The target is a DUF1488 domain-containing protein from Herbaspirillum, possibly a single domain of it: MDIEVMGQYEIVLEAFSNLSNTGWMPFVTIYRGRSSSRRSICVVQRQRVETNLPAHSREQAIEAARAFAAQRIGNGRL

The starting binder is a 125-residue nanobody (VHH): QVQLVESGGGVVQPGRSLRLSCAASGSTSSLSAMGWYRQAPGKQRELVASINIGSGSTNYADSVKGRFTISRDNSKNTMYLQMNSLKPEDTAVYYCYAEVDVRLFSGGDSPPDYWGQGTQVTVSS

Computed backbone of the complex, before any changes:
């Protein structure tokens, strides 16, 4: 899993092989505050990021999850 | 809304067997596939085995082929993982996962997906 900071948010990015083993599934979790802090609040529960086609690599899936998080934070859809 | 509950984990010696169960409840007619993932401490969660609900097709990680068998009882909405010839490297938390038929969702941000709580499998001498 990859953990990144976006302003006041910390995002957890994950990628798992899909059930047919033909691609990668992106997942995202978003916290307000640091995930290691007792004050952090999970504002987006871990969820799969929808993509039109399965990502061909772990890196591509992580990039899709990052883009999703950035969009949600940027437009306030938390 | 689907709930997944795993059972059957435990501590066993190398070479022994365990059988995991994943009971699905709720809107289970929407499911297209189910599978088992595992995560050892400090490692990424990895696919172990999967089964397509309609076709019955199965898929296995190379590390478990020939030792693990996935199956499903459609009448009970329960998926099983028979784990034979267990090795210390099989030690992990095992998670049940279910995928919804994407054709039932023609729009929206994220298709629903479902995870169980995990069951610990420890293979140790």
């Amino acid at each position: 899993m990859d953990i990144e900071v976006m302003g006041q948010y910390e995002i957890v990015l994950e990628a798992f092989s899909n059930l047919s083993n033909t691609g990668w599934m992106p997942f995202v979790t978003i916290y307000r505050g640091r995930s290691s802090s007792r004050r952090s609040i999970c504002v987006v529960q871990r969820q799969r990021v929808e993509t039109n086609l399965p990502a061909h690599s772990r890196e591509q899936a992580i990039e899709a999850a990052r883009a999703f998080a950035a969009q949600r934070i940027g437009n306030g859809r938390l | 809304q689907v709930q997944l509950v795993e059972s059957g984990g435990g501590v066993v010696q190398p070479g022994r067997s365990l059988r995991l169960s994943c009971a699905a409840s709720g809107s289970t007619s929407s499911l297209s596939a189910m599978g088992w993932y595992r995560q050892a401490p400090g490692k990424q969660r990895e696919l172990v085995a999967s089964i397509n609900i309609g076709s019955g097709s199965t898929n296995y990680a190379d590390s478990v082929k020939g030792r693990f068998t996935i199956s499903r009882d459609n009448s009970k909405n329960t998926m099983y993982l028979q784990m034979n010839s267990l090795k210390p490297e099989d030690t992990a938390v095992y998670y049940c996962y279910a995928e919804v038929d994407v054709r039932l969702f023609s729009g929206g941000d994220s298709p629903p997906d479902y995870w169980g709580q995990g069951t610990q499998v420890t293979v140790s001498s």

The site spans the target's strand residues F16, S17, M25 and F27, loop residues N18 to N21, R46, R48 and E50, and helix residue R58. Numbering runs sequentially along each chain, with no antibody scheme. Every structure and binding effect described here is predicted by computation, not measured. Each trial makes replacements in the parent sequence, the best design so far, and is compared with it.

## Trial 1

What does M34R/Y97T/G108K do? In CDR3, Y97 rests against the target's L19 and M25. M34 in CDR1 grazes L19, and G108 in CDR3 grazes the target's E50.

Result: The modelled interface deteriorates, and the parent stays. No reliable binding arrangement emerges. Threonine may be too small to cover the hydrophobic patch, though either added charge could also contribute.

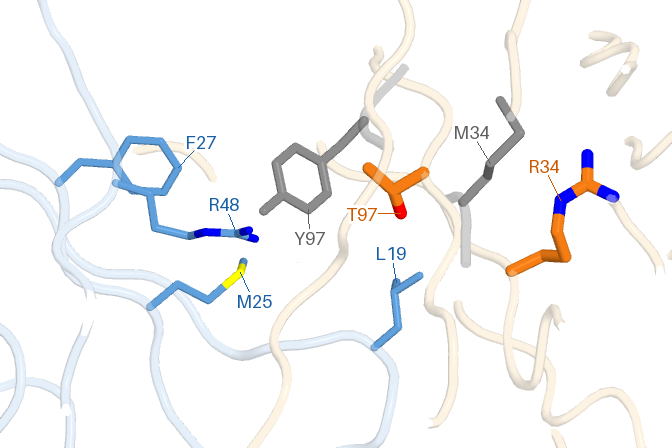
Y97T and M34R near the target's L19, M25, F27 and R48, with old side chains gray, new ones orange and target residues blue. These views use one predicted model apiece and draw its polar contacts as dashes; a bond that most other predictions lack is treated as absent in the text.

## Trial 2

How does S50N/G108D/P111T fare? S50 in CDR2 touches the target's L19 and hydrogen-bonds to its backbone. In CDR3, P111 lies against the target's E50, which G108 only brushes.

Result: These replacements are expected to reduce affinity and are dropped. The model cannot place the variant confidently. Asparagine can form hydrogen bonds, but perhaps not with serine's geometry.

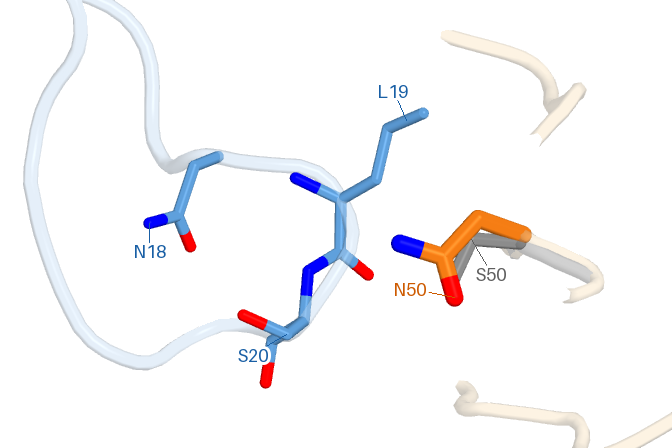
S50N, overlaid on the parent's pose, beside the target's N18, L19 and S20.

## Trial 3

What follows from A33Y/Y97D/E99I? A33 in CDR1 skims the target's L19, and Y97 covers L19 and M25. E99 in CDR3 touches L19 and forms a salt bridge with the target's R48.

Result: The parent stays, as the modelled interface deteriorates. The variant's position is uncertain, but isoleucine cannot keep the salt bridge, and aspartate probably suits the nonpolar patch poorly.

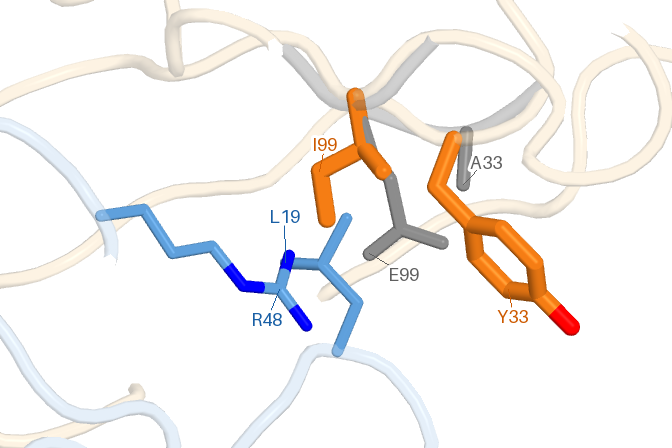
E99I and A33Y, overlaid on the parent's pose, near the target's L19 and R48.

## Trial 4

How does Y97E/D109W/S110G, all in CDR3, compare? Y97 meets the target's L19 and M25, D109 barely reaches its E50, and S110 hydrogen-bonds to the backbone of its R48.

Result: Predicted affinity falls, so the variant is set aside. It finds no dependable pose. A charge against hydrophobic side chains and the loss of serine's hydroxyl are both plausible costs.

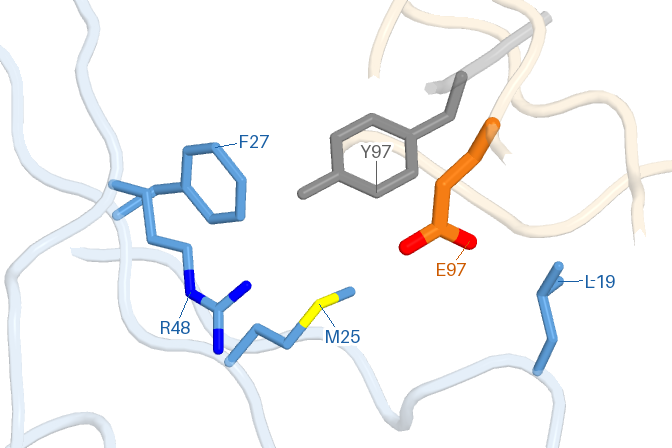
Y97E beside the target's L19, M25, F27 and R48.

## Trial 5

What happens with P111F/D113G? In CDR3, P111 leans on the target's E50, and D113 on its F27.

Result: The modelled interface deteriorates, and neither replacement is kept. With no trustworthy pose, the cause is unclear. Removing a proline while adding a glycine may loosen the loop in this parent.

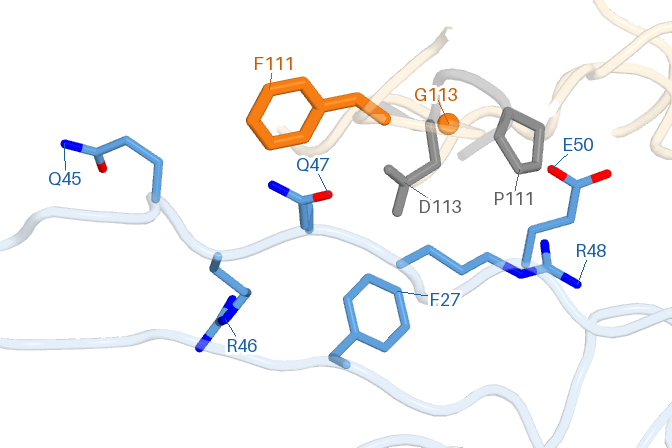
P111F and D113G, overlaid on the parent's pose, near the target's F27, R46, R48 and E50.

## Trial 6

What is the effect of Y97M/E99F? Both original residues touch the target's L19, with Y97 also reaching M25 and E99 pairing with R48.

Result: The pair is expected to reduce affinity, leaving the parent in place. No convincing complex is predicted. Hydrophobicity alone seems insufficient, perhaps because ring shape or charge pairing matters here.

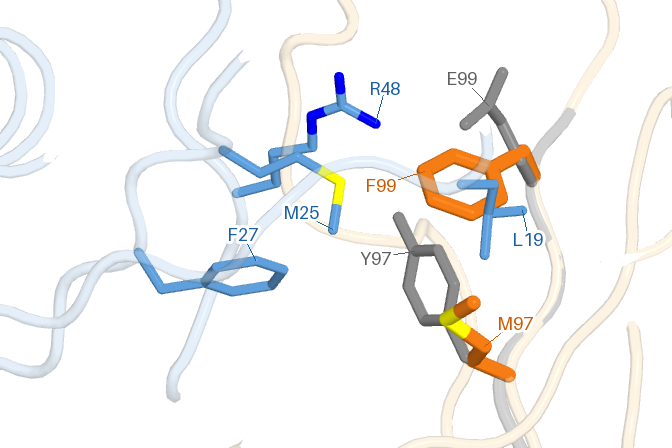
Y97M and E99F, overlaid on the parent's pose, near the target's L19, M25, F27 and R48.

## Trial 7

What does S50K/D109T bring? The binder's S50 bonds to the backbone of the target's L19, while D109 sits at the fringe of the target's E50.

Result: The modelled interface deteriorates and the parent remains. The docking is unresolved, but a long, charged lysine may fit badly where serine sits close to the target's backbone.

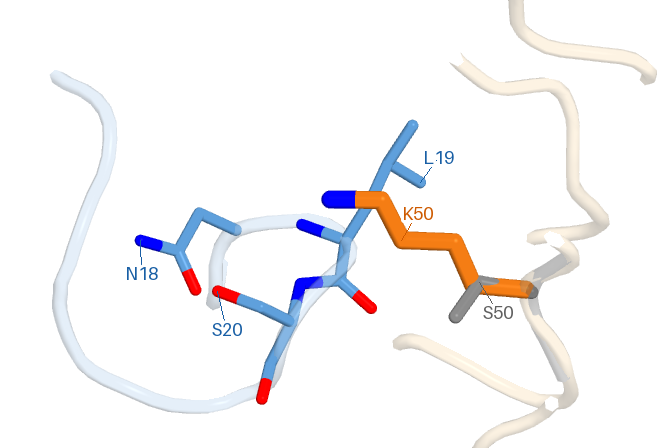
S50K, overlaid on the parent's pose, beside the target's N18, L19 and S20.

## Trial 8

How does N59T/D109N turn out? N59 in CDR2 lightly touches the target's L19, S20 and N21, and D109 has only a glancing contact with its E50.

Result: Affinity is predicted to drop, so both are discarded. The variant has no well-defined pose, and the faint original contacts do not explain why.

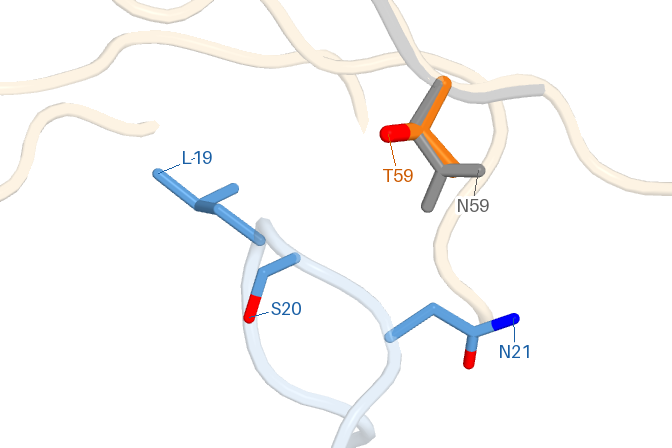
N59T, overlaid on the parent's pose, near the target's L19, S20 and N21.

## Trial 9

What comes of S50G/Y97W/E99M? All three original residues touch the target's L19. S50 also bonds to its backbone, Y97 reaches M25, and E99 pairs with R48.

Result: The modelled interface deteriorates, and the parent carries on. No pose is credible. Losing the hydrogen bond, losing the salt bridge or enlarging the ring could each be responsible.

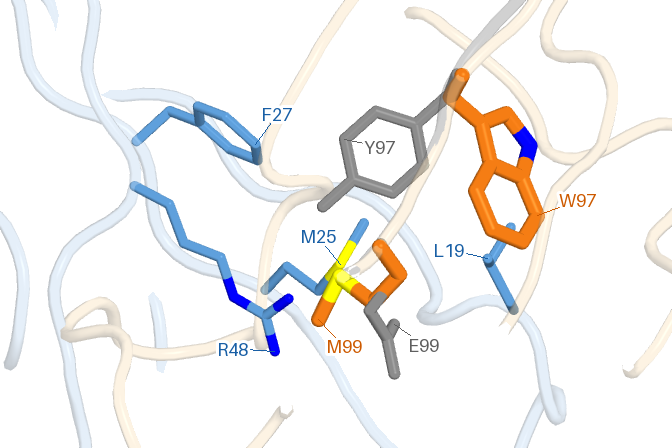
Y97W and E99M, overlaid on the parent's pose, near the target's L19, M25, F27 and R48.

## Trial 10

What does N59V/D109K/D113G do? N59 brushes the target's L19 to N21, D109 grazes its E50, and D113 rests on its F27.

Result: These replacements are expected to enhance affinity, and the variant becomes the parent sequence. V59 settles against the target's S20, and K109 forms a salt bridge with its E50. G113 has no stable contact, and S110 loses its bond to the target's R48. Turning like charges into an opposite pair plausibly helps, though no replacement is tested alone.

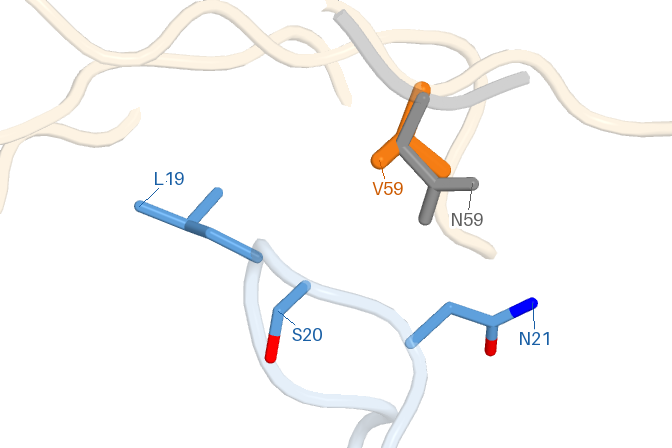
N59V beside the target's L19, S20 and N21.

## Trial 11

How does G35A/Y97F/G108T fare? Y97 now contacts the target's L19, M25 and F27 and hydrogen-bonds to R48. G35 in CDR1 skims L19, and G108 skims the target's T51 and N52.

Result: The modelled interface deteriorates sharply, so the parent stays. The binder cannot be placed reliably. Phenylalanine lacks tyrosine's hydroxyl, but replacing two glycines could also crowd or strain the loops.

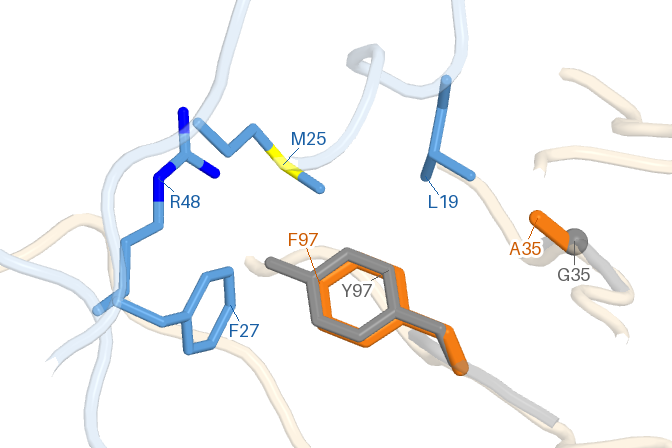
Y97F and G35A, overlaid on the parent's pose, near the target's L19, M25, F27 and R48.

## Trial 12

What happens with S50F/Y97W? S50 bonds to the backbone of the target's L19, while Y97 covers L19, M25 and F27 and bonds to R48.

Result: A large loss of affinity is expected, and the pair is dropped. No clear arrangement emerges. Both side chains grow and lose a hydroxyl, which may crowd L19 while sacrificing hydrogen bonds.

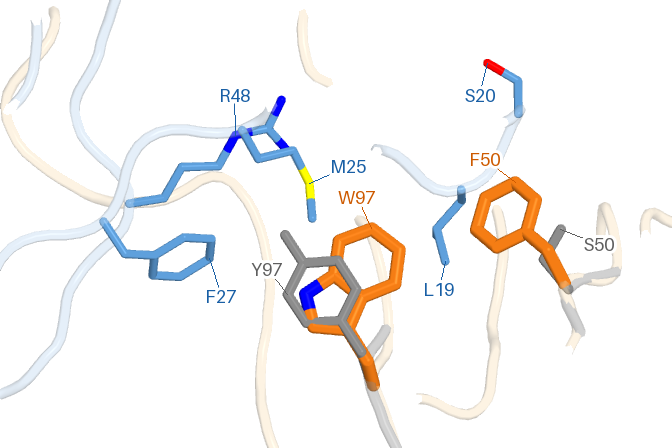
Y97W and S50F, overlaid on the parent's pose, near the target's L19, S20, M25, F27 and R48.

## Trial 13

What follows from V59Y/F105R? V59 lies against the target's S20, and F105 in CDR3 has no consistent target contact.

Result: The modelled interface improves, and both replacements enter the parent sequence. Y59 rests on the target's N21 and hydrogen-bonds to it, while R105 forms a salt bridge with the target's E50. Tyrosine's reach and arginine's charge each seem well matched to these polar partners, so either may account for the gain.

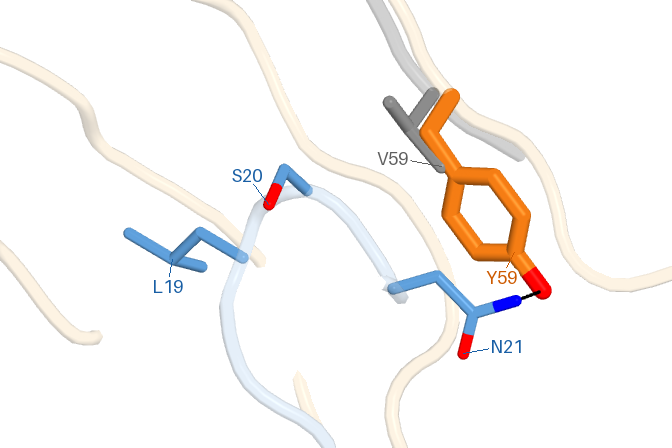
V59Y beside the target's L19, S20 and N21.

## Trial 14

How does Y59N/V100K/S110F compare? Y59 touches and bonds to the target's N21. In CDR3, V100 makes no lasting contact, and S110 just reaches the target's E50.

Result: Predicted affinity falls steeply, and the parent is retained. The pose becomes uncertain. Returning to asparagine probably gives up tyrosine's hold on N21, although the other replacements may also disturb CDR3.

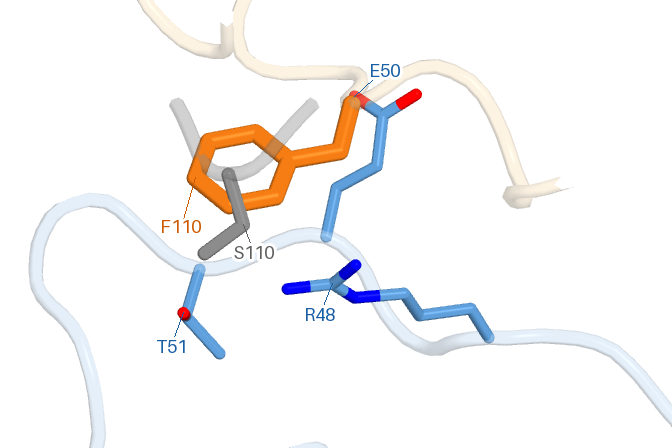
S110F, overlaid on the parent's pose, near the target's R48, E50 and T51.

## Trial 15

What is the effect of L31I/G108E/P111F? L31 is in CDR1, G108 and P111 are in CDR3, and none consistently touches the target in this parent.

Result: The modelled interface improves, making this the parent sequence. The backbone of F111 hydrogen-bonds to the target's R48 and E50, and S110 gains a bond to E50. I31 and E108 make no stable contact, E99 leaves the target's L19, and R105 loses its salt bridge.

A shift in the loop seems likelier to explain this than any direct role for the new ring. P111F was also part of the setback in trial 5, so its effect may depend on the surrounding sequence.

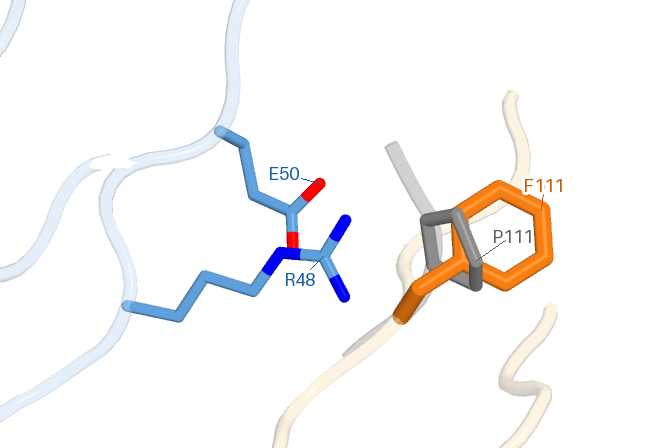
P111F beside the target's R48 and E50.

## Trial 16

What does K109F/S110F bring? K109 by now has no regular target contact, while S110 hydrogen-bonds to the target's E50.

Result: The pair is expected to reduce affinity greatly and is not kept. The model settles on no firm pose. Phenylalanine cannot reproduce serine's side-chain bond, and adjacent rings probably suit this charged edge poorly.

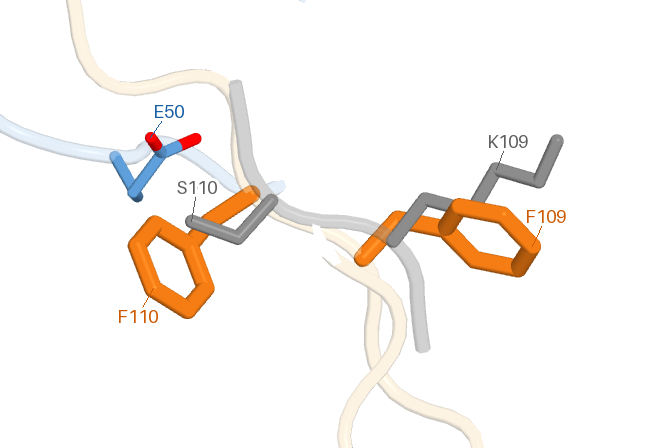
K109F and S110F, overlaid on the parent's pose, near the target's E50.

## Trial 17

How does A33G/N52S/D101K turn out? A33 grazes the target's L19. Neither N52 in CDR2 nor D101 in CDR3 has a persistent contact.

Result: The modelled interface deteriorates markedly, and the parent stays. The replaced positions touch the target no differently, yet S110 and F111 both lose their bonds to the target's E50. The effect looks indirect, perhaps through a change in CDR3's shape.

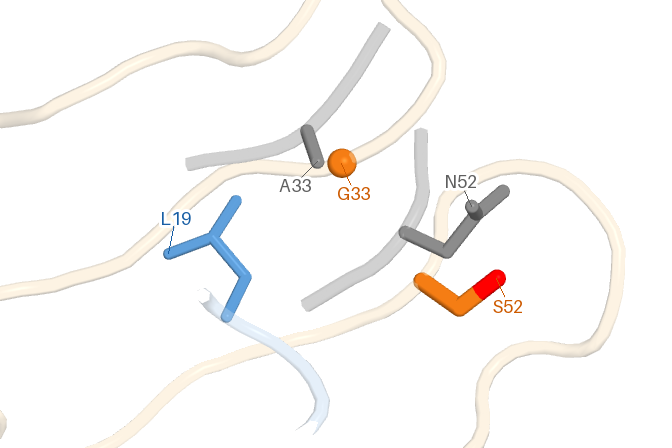
A33G and N52S near the target's L19.

## Trial 18

What comes of S50D/Y97F/F111A? S50 bonds to the backbone of the target's L19, Y97 covers L19, M25 and F27, and F111's backbone bonds to the target's R48 and E50.

Result: Much lower affinity is predicted, so the parent is unchanged. No dependable complex forms in the model. Aspartate may be a poor partner for L19, and alanine may alter the loop despite having the same backbone groups.

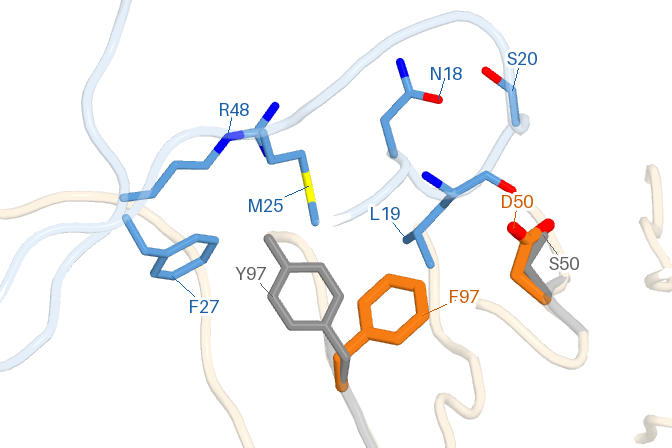
Y97F and S50D, overlaid on the parent's pose, near the target's L19, M25, F27 and R48.

## What the target wants

The best design comes from trial 15 and carries L31I/N59Y/F105R/G108E/D109K/P111F/D113G. Its modelled interface is far better than the starting one, though predicted with only moderate confidence.

Its sequence is: QVQLVESGGGVVQPGRSLRLSCAASGSTSSISAMGWYRQAPGKQRELVASINIGSGSTYYADSVKGRFTISRDNSKNTMYLQMNSLKPEDTAVYYCYAEVDVRLRSGEKSFPGYWGQGTQVTVSS

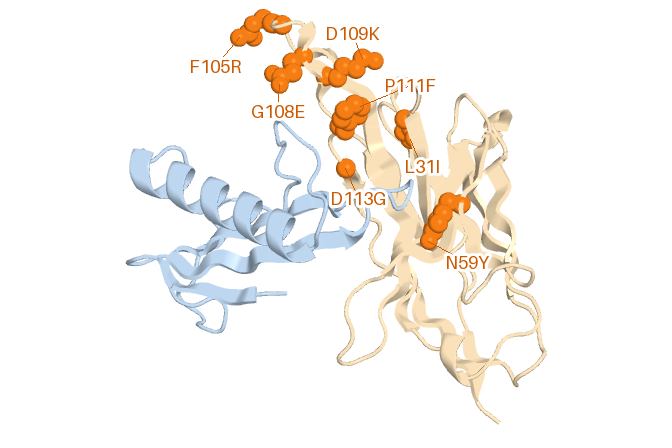
The whole final complex, with the target pale blue, the binder pale orange and side chains that differ from the start as orange spheres.

The predictions favor a hydrophobic and aromatic core. The binder's Y37, L47 and Y97 surround the target's L19, with Y97 extending to M25 and F27, while the binder's W115 covers F16, F27 and R46. Y37 also bonds to the backbone of the target's S17, and the binder's Q44 to the target's R58. Of these binder positions, only 97 is varied here.

Around that core, the predictions favor a small serine at binder position 50 for the L19 backbone, tyrosine at 59 for N21, and glutamate at 99 for R48. The target's E50 is best met by serine at 110 and the backbone of F111. Its salt bridges with K109 and R105 accompany gains but do not persist.

Replacing the binder's S50, Y97, E99 or S110 looks best avoided, as does putting bulky rings at 109 or 110. Every such variant fares worse in the predictions, although each carries several replacements, so no single one can take the blame.